# Side-chain swaps in a nanobody against a tRNA-binding domain

The target is the tRNA-binding domain of methionine--tRNA ligase from Enterococcus faecalis: DFDKVELKVAEVIDCKKVKGADKLLQFRLDAGDENHRQILSGIAEFYPDPAALIGKKVVIVANLKPRKMRGQISQGMILSAESPEGKLQIVEAPKEMPNGAGIA

The starting design is a 119-residue nanobody: QVKLQESGGGLVQPGGSLRLSCASSVPVSSFIDIGWYRQAPGKQRELVAGIFFHSFLDYADSVKGRFTISRDDAKNTVFLQMNSLTTEDTAVYYCNAESIARRRIYEYWGQGTQVTVSS

The predicted pose of the binder on its target:
């Protein structure tokens, strides 16, 4: 399929490590939908204090097929940038952008 | 065009082992997820084992401890080592991968390889 990616601004409402999966973070996000969505992301080693992410505006791929991992449903993917040296950082949107805002 | 080709299926006795291979026409590192699904007659296709986000491994509860997924990036191949097989493991096993490139979401399926555990 061509050009079906939907990118949206989402606000991190909660973020915590997944029990038994020390590399996995569980995000609860406000992406402008009726209900918050859950996204699982394998970036825990880069964010040892996941609570510090609460309130940040992030960019998500909003239209991935939901995936089940560790008995939990993941409804998208959070965009990250990774340097050639392996440093990783979540891609952030401006704080004043509304949740659910589209990105071109 | 990306292609996934499974091999290694066949007939095996209960308690036996098989190793499935999924050869990819592109580097395995280019997929955000890659893994194995299976479908038994009359049942829905289900995840068996996957490598998610390039490195996170997960398994269906029914295969934990018996099956191991692994990858060999130099050979562009993902493997499923299947030990202690039972008749409940009889199914067509499919390789599946997902990638994101140039603002598009791509999903790929292999043709499948039959695993039959004789009873």
């Amino acid at each position: 399929d061509f050009d079906k990616v939907e990118l949206k601004v989402a606000e991190v409402i909660d973020c915590k490590k997944v029990k038994g999966a020390d590399k996995l973070l569980q995000f609860r996000l406000d992406a402008g939908d009726e209900n918050h969505r859950q996204i699982l992301s394998g970036i825990a080693e880069f964010y040892p204090d996941p609570a510090a992410l609460i309130g940040k505006k992030v960019v998500i791929v909003a239209n991935l097929k939901p995936r089940k991992m560790r008995g939990q449903i993941s409804q998208g993917m959070i965009l990250s940038a990774e340097s050639p040296e392996g440093k990783l950082q979540i891609v952030e949107a401006p704080k004043e952008m509304p949740n659910g805002a589209g990105i071109a | 065009q990306v292609k996934l080709q499974e091999s290694g299926g066949g007939l095996v006795q209960p308690g036996g082992s098989l190793r499935l291979s999924c050869a990819s026409s592109v580097p395995v590192s280019s997929f955000i997820d890659i893994g194995w699904y299976r479908q038994a007659p009359g049942k829905q296709r289900e995840l068996v084992a996957g490598i998610f986000f390039h490195s996170f491994l997960d398994y269906a509860d029914s295969v934990k401890g018996r099956f191991t997924i692994s990858r060999d990036d130099a050979k562009n191949t993902v493997f499923l080592q299947m030990n202690s097989l039972t008749t409940e493991d009889t199914a067509v096993y499919y390789c599946n991968a997902e990638s994101i490139a140039r603002r598009r979401i791509y999903e790929y399926w292999g043709q499948g390889t039959q695993v039959t555990v004789s009873s």

Numbering runs sequentially along each chain, not by an antibody scheme. All structures and outcomes here are computed, with nothing measured at the bench.

All three binding loops meet the target. In CDR1, I32 rests on target M77 and D33 forms a salt bridge with target R67. In CDR2, F52, F53 and F56 cover a patch that includes target L24 and M69, while D58 pairs with target R70. In CDR3, I100 touches target M77, R103 shares a backbone hydrogen bond with target V5, R104 leans on target F2, and I105 nestles among target V5, N63 and L64.

1. Against the starting design, I105M is predicted to make a poorer binder. Isoleucine fits among target V5, N63 and L64, whereas the methionine variant cannot be placed reliably. This largely nonpolar patch may prefer a compact, branched side chain to a long, flexible one.

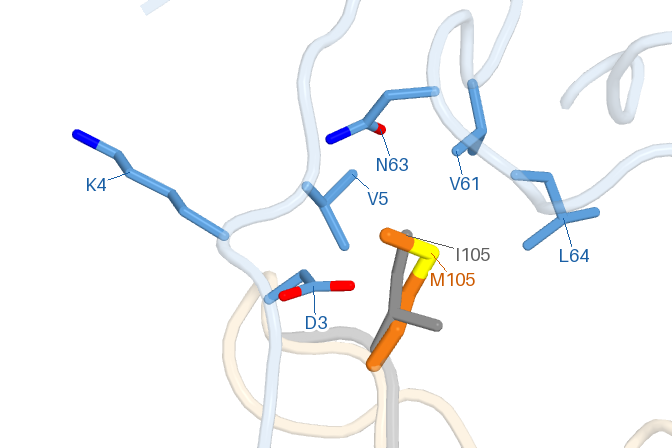
Binder swap I105M, with the old side chain gray and the new one orange, is shown beside target V5, N63 and L64 in blue. The close-ups each come from a single predicted structure, whose polar contacts are dashed; the description keeps to bonds found in a majority of the models.

2. In a word, the prediction for I100L is worse. The original isoleucine touches target M77, and with leucine the binding arrangement becomes uncertain. The two are similar in size and greasiness, so the position of the branch probably matters.

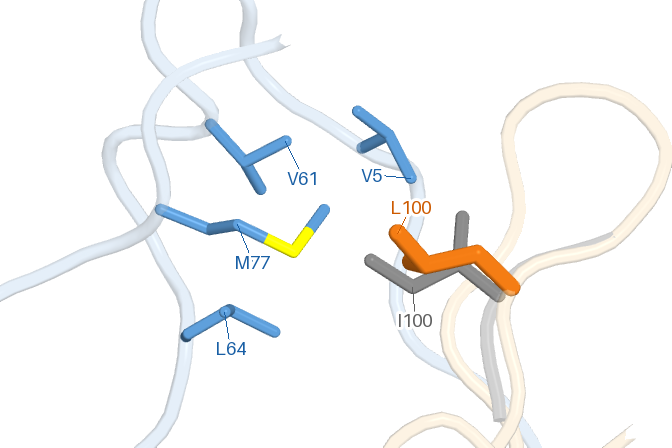
I100L is shown with target V5, V61, L64 and M77.

3. D33W/I100T is expected to lower affinity for the target. A bulky ring replaces the acid paired with target R67, and a small polar residue replaces the isoleucine on target M77. No dependable pose emerges, and neither swap can be blamed alone.

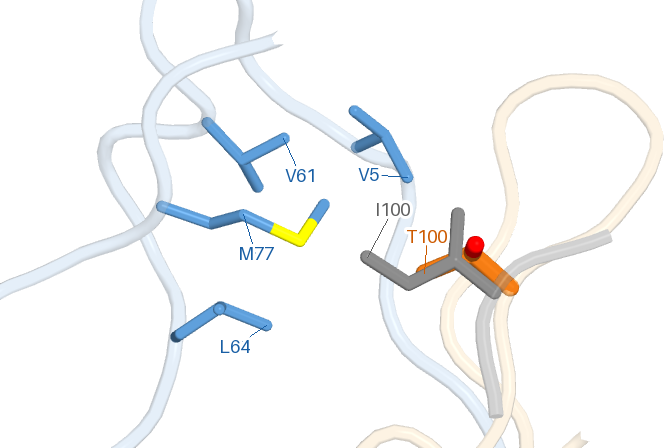
I100T is shown near target V61, L64 and M77.

4. After D58Q/I105M, predicted binding deteriorates. Glutamine lacks the charge that pairs D58 with target R70, and the complex is again uncertain. Since I105M is already unfavorable alone, this says little about position 58.

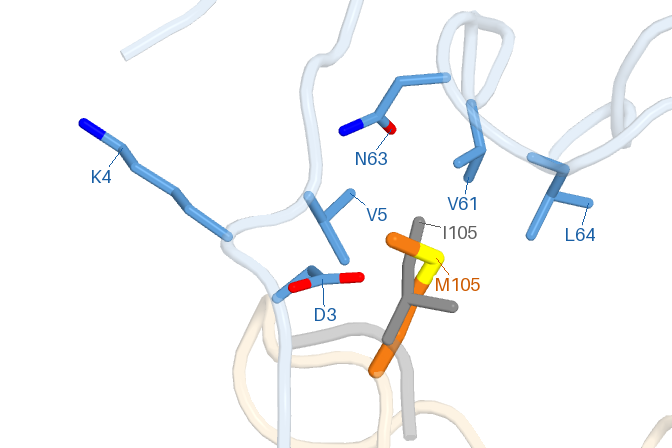
I105M is shown among target V5, V61, N63 and L64.

5. The R103Y form is predicted to perform on a par with the starting design, which remains the best design so far. Arginine bonds to target V5 through its backbone, which tyrosine could also do in principle. The variant's placement is too uncertain to tell whether that bond survives.

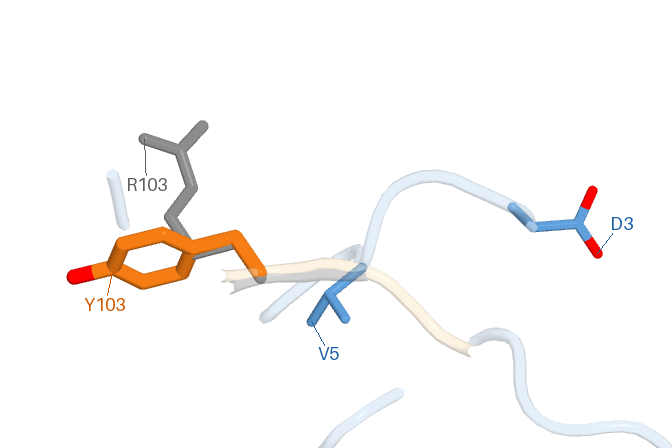
R103Y is shown with target D3 and V5.

6. Against the best design so far, D33R is predicted to make a far better binder, and it is carried forward. The salt bridge to target R67 gives way to two arginines lying against each other, which charge alone would argue against. Elsewhere, however, binder E98 gains a salt bridge to R67 and binder H54 reaches target I43 and L88, while binder F53 leaves target L40, S41 and R67. The benefit plausibly comes from this wider rearrangement, so it pays to look beyond the swapped residue.

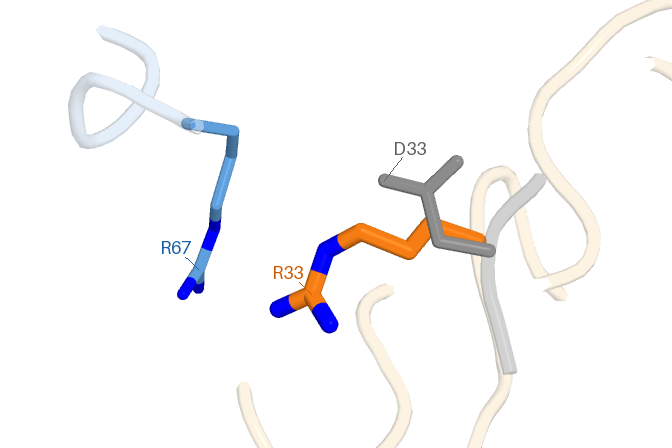
D33R is shown beside target R67.

7. The short verdict on F56T is a far worse predicted binder. Phenylalanine spans target L24, M69 and R70, but threonine reaches only L24. It seems too small and polar to cover this stretch of mostly hydrocarbon surface.

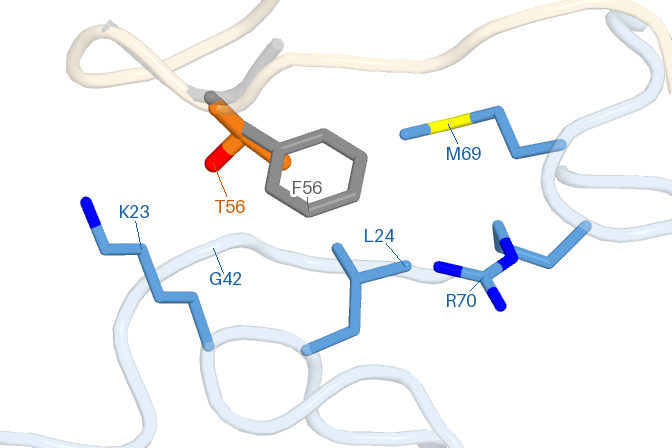
F56T is shown with target L24, M69 and R70.

8. H54F is expected to weaken affinity. Histidine touches target I43 and L88, while phenylalanine keeps L88 and trades I43 for target S80. The smaller, polar ring may better suit a site with mixed polar and nonpolar neighbors.

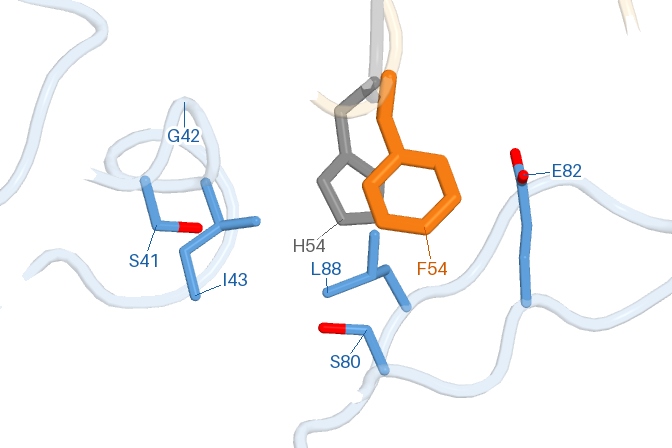
H54F is shown with target I43, S80 and L88.

9. With I32L/E107S, modelled binding deteriorates sharply. In the best design so far, I32 rests on target L64 and M77, and E107 forms salt bridges with target K65 and R67. The variant has no trustworthy pose. Losing an acid between two positive charges is a plausible cause, but the reshaping at position 32 may also contribute.

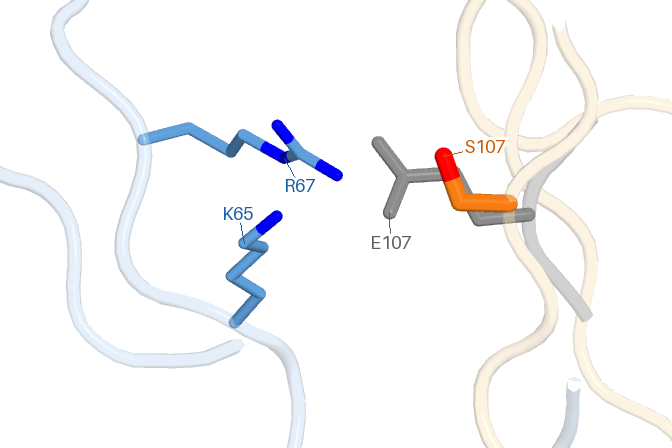
E107S is shown laid onto the earlier design's pose, with target K65 and R67.

10. The F52Y form is predicted to perform worse than the best design so far. Either ring lies against target M69, though binder F53 loses its touch on target M77. The added hydroxyl may be awkward to accommodate, but the contacts offer little explanation.

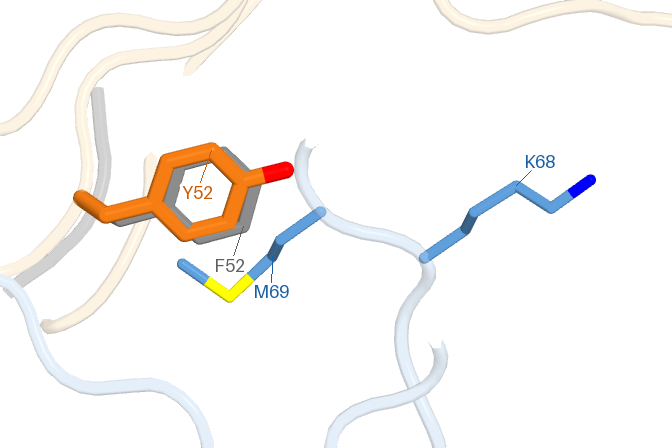
F52Y is shown with target K68 and M69.

11. S99A/R103G is predicted to yield a better binder, and both swaps are kept. Position 99 has no consistent target contact before or after. Glycine retains the backbone bond to target V5 but gives up arginine's contact with target A104, and binder F53 slips away from target M77. No new contact explains the gain. CDR3 may settle more easily, through either swap or both.

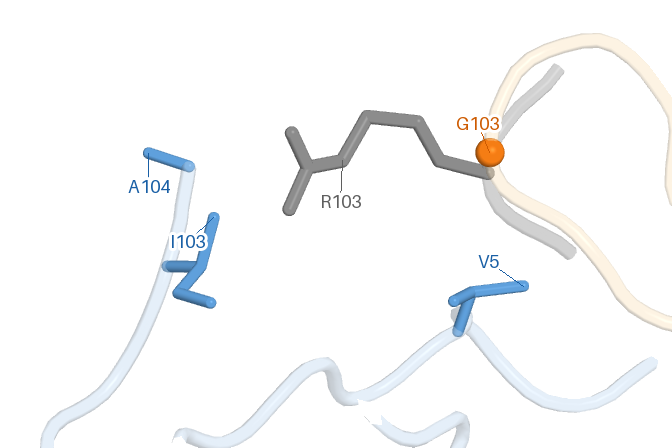
R103G is shown with target V5, I103 and A104.

12. The one-word forecast for Y106L is neutral, and tyrosine stays. Both side chains lie against target F2, suggesting that nonpolar bulk can serve here without an aromatic ring.

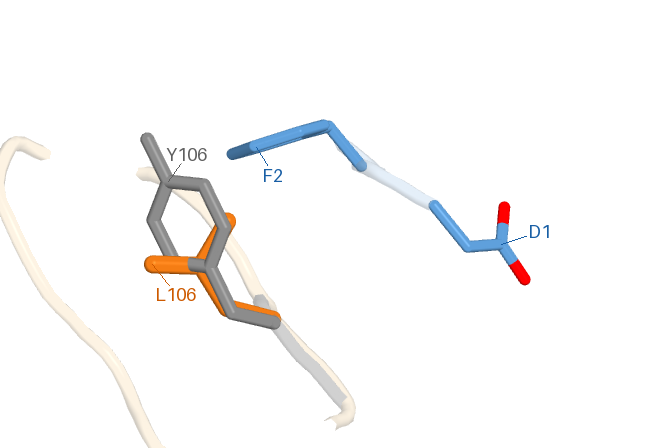
Y106L is shown with target D1 and F2.

13. I105T is expected to lower affinity greatly. Isoleucine sits among target V5, N63 and L64 while its backbone bonds to target D3, and the threonine variant finds no convincing fit. Threonine keeps the branch but is smaller and polar. Taken with methionine, this suggests that the site needs both shape and hydrophobicity.

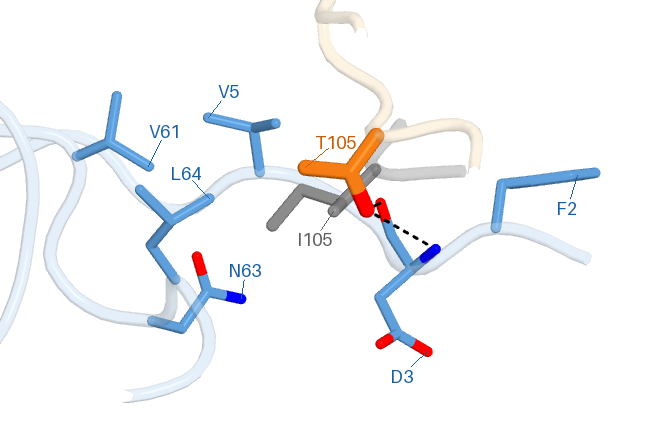
I105T is shown with target D3, V5, N63 and L64.

14. After H54I/I100V, predicted binding falls steeply. Beforehand, H54 touches target I43 and L88, and I100 now rests on target V61. Afterward, the binder cannot be positioned with confidence. Removing the ring, shortening the isoleucine or both could loosen the fit.

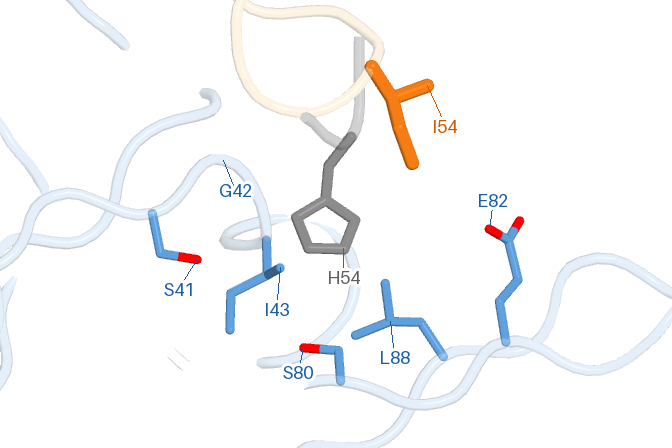
H54I is shown with target G42, I43 and L88.

15. The F53K/F56L form is predicted to roughly match the best design so far, and it is not adopted. Position 53 only grazes target M77 with either residue. Leucine at 56 keeps target L24 and M69 but loses R70. Binder H54 shifts from target L88 to G42, and binder K64 no longer lies near the like-charged target R70. Comparison with threonine suggests that covering M69 matters, although the two swaps could offset each other.

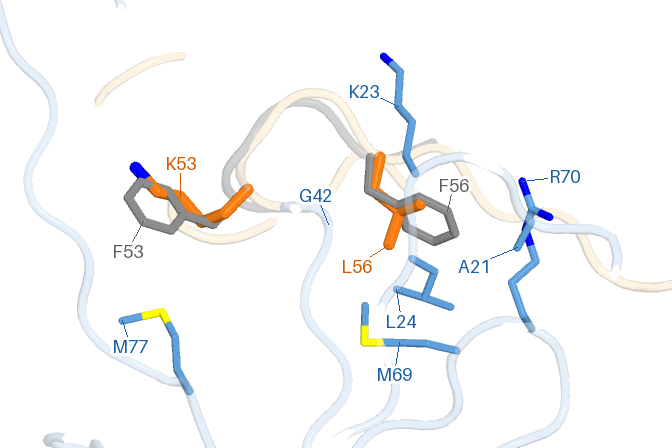
F53K/F56L is shown with target L24, M69, R70 and M77.

16. E98V is predicted to leave a far poorer binder than the best design so far. Valine cannot make glutamate's salt bridge to target R67, and no reliable pose remains. The acid may be especially valuable because binder R33 puts another positive charge beside that arginine.

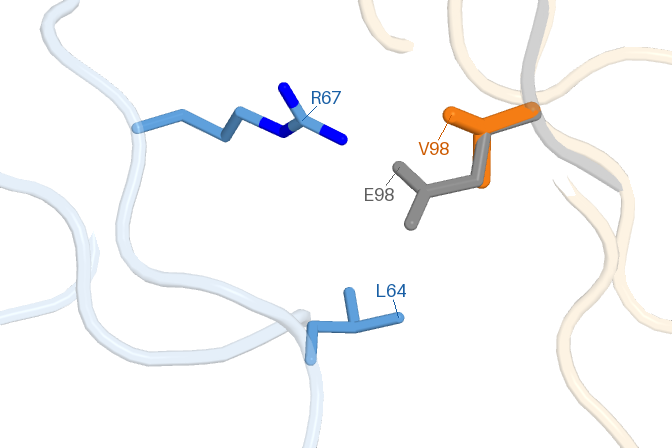
E98V is shown laid onto the earlier design's pose, with target L64 and R67.

17. Put briefly, the prediction for F52L/G103W is far worse. Leucine still touches target M69, and tryptophan keeps the backbone bond while adding contacts with target V5, L7 and A104. The contacts do not explain the loss, which might reflect loop strain or the missing ring at 52. Touching more of the target is no guarantee of improvement.

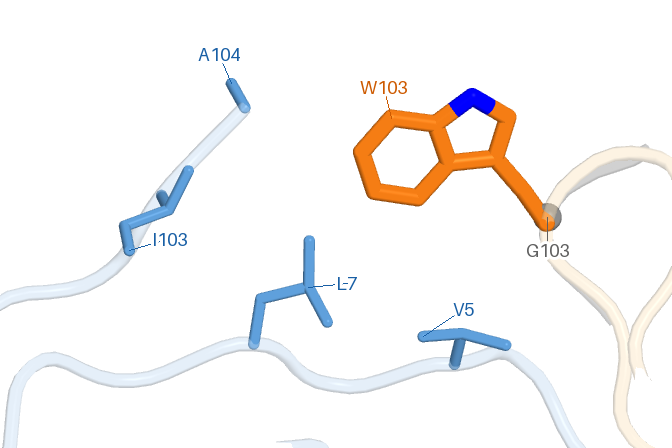
G103W is shown with target V5, L7 and A104.

18. G103V is expected to reduce affinity severely. Glycine bonds to the backbone of target V5, whereas the valine variant has no well-defined placement. Valine's branch close to the backbone may hinder the shape this loop needs.

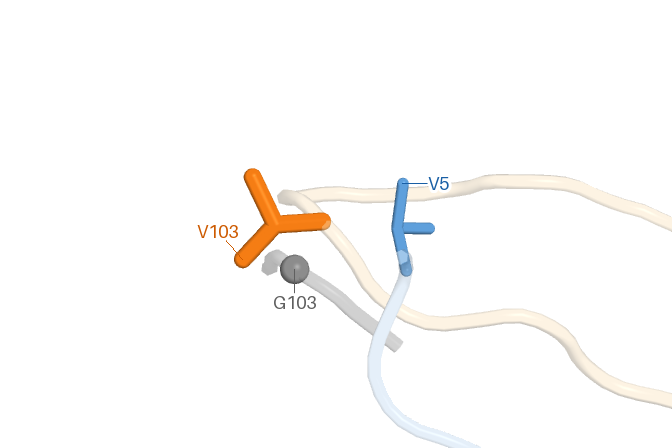
G103V is shown beside target V5.

19. With F53P, predicted binding improves, and the swap is kept. Proline, like phenylalanine, only brushes target M77, so contacts do not account for the gain. Its restricted backbone may steady CDR2 and help present the neighboring side chains.

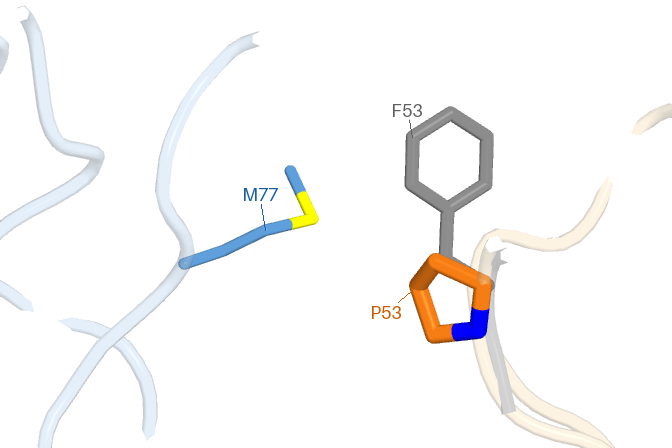
F53P is shown beside target M77.

The best design overall carries D33R/F53P/S99A/R103G. It has a confidently modelled interface and is predicted to bind far better than the start. Its sequence is: QVKLQESGGGLVQPGGSLRLSCASSVPVSSFIRIGWYRQAPGKQRELVAGIFPHSFLDYADSVKGRFTISRDDAKNTVFLQMNSLTTEDTAVYYCNAEAIARGRIYEYWGQGTQVTVSS

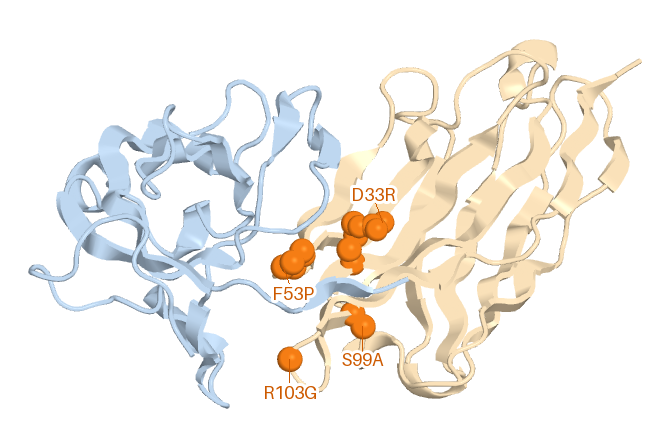
The whole final complex is shown with the target pale blue, the binder pale orange and the side chains that differ from the start as orange spheres.

The predictions favor a binder that meets target K65, R67 and R70 with acids, here E107, E98 and D58. Of these, only E98 is tested alone. They also favor arginine over aspartate at binder position 33, so charges near target R67 are best judged as a network.

On the nonpolar surfaces, they favor isoleucine at binder position 105 against target V5 and L64, and at 100 against target V61. In CDR2, they favor phenylalanine at 52 and a large hydrophobic residue at 56 around target M69, with histidine at 54 by target I43 and L88. Where loop shape seems to count most, they favor proline at binder position 53 and glycine at 103, the latter alongside alanine at 99.

In the binder, the predictions argue against removing the acid at 98, putting small polar residues at 56 or 105, placing valine at 103, and assuming that similar side chains are interchangeable at 52, 100 or 105.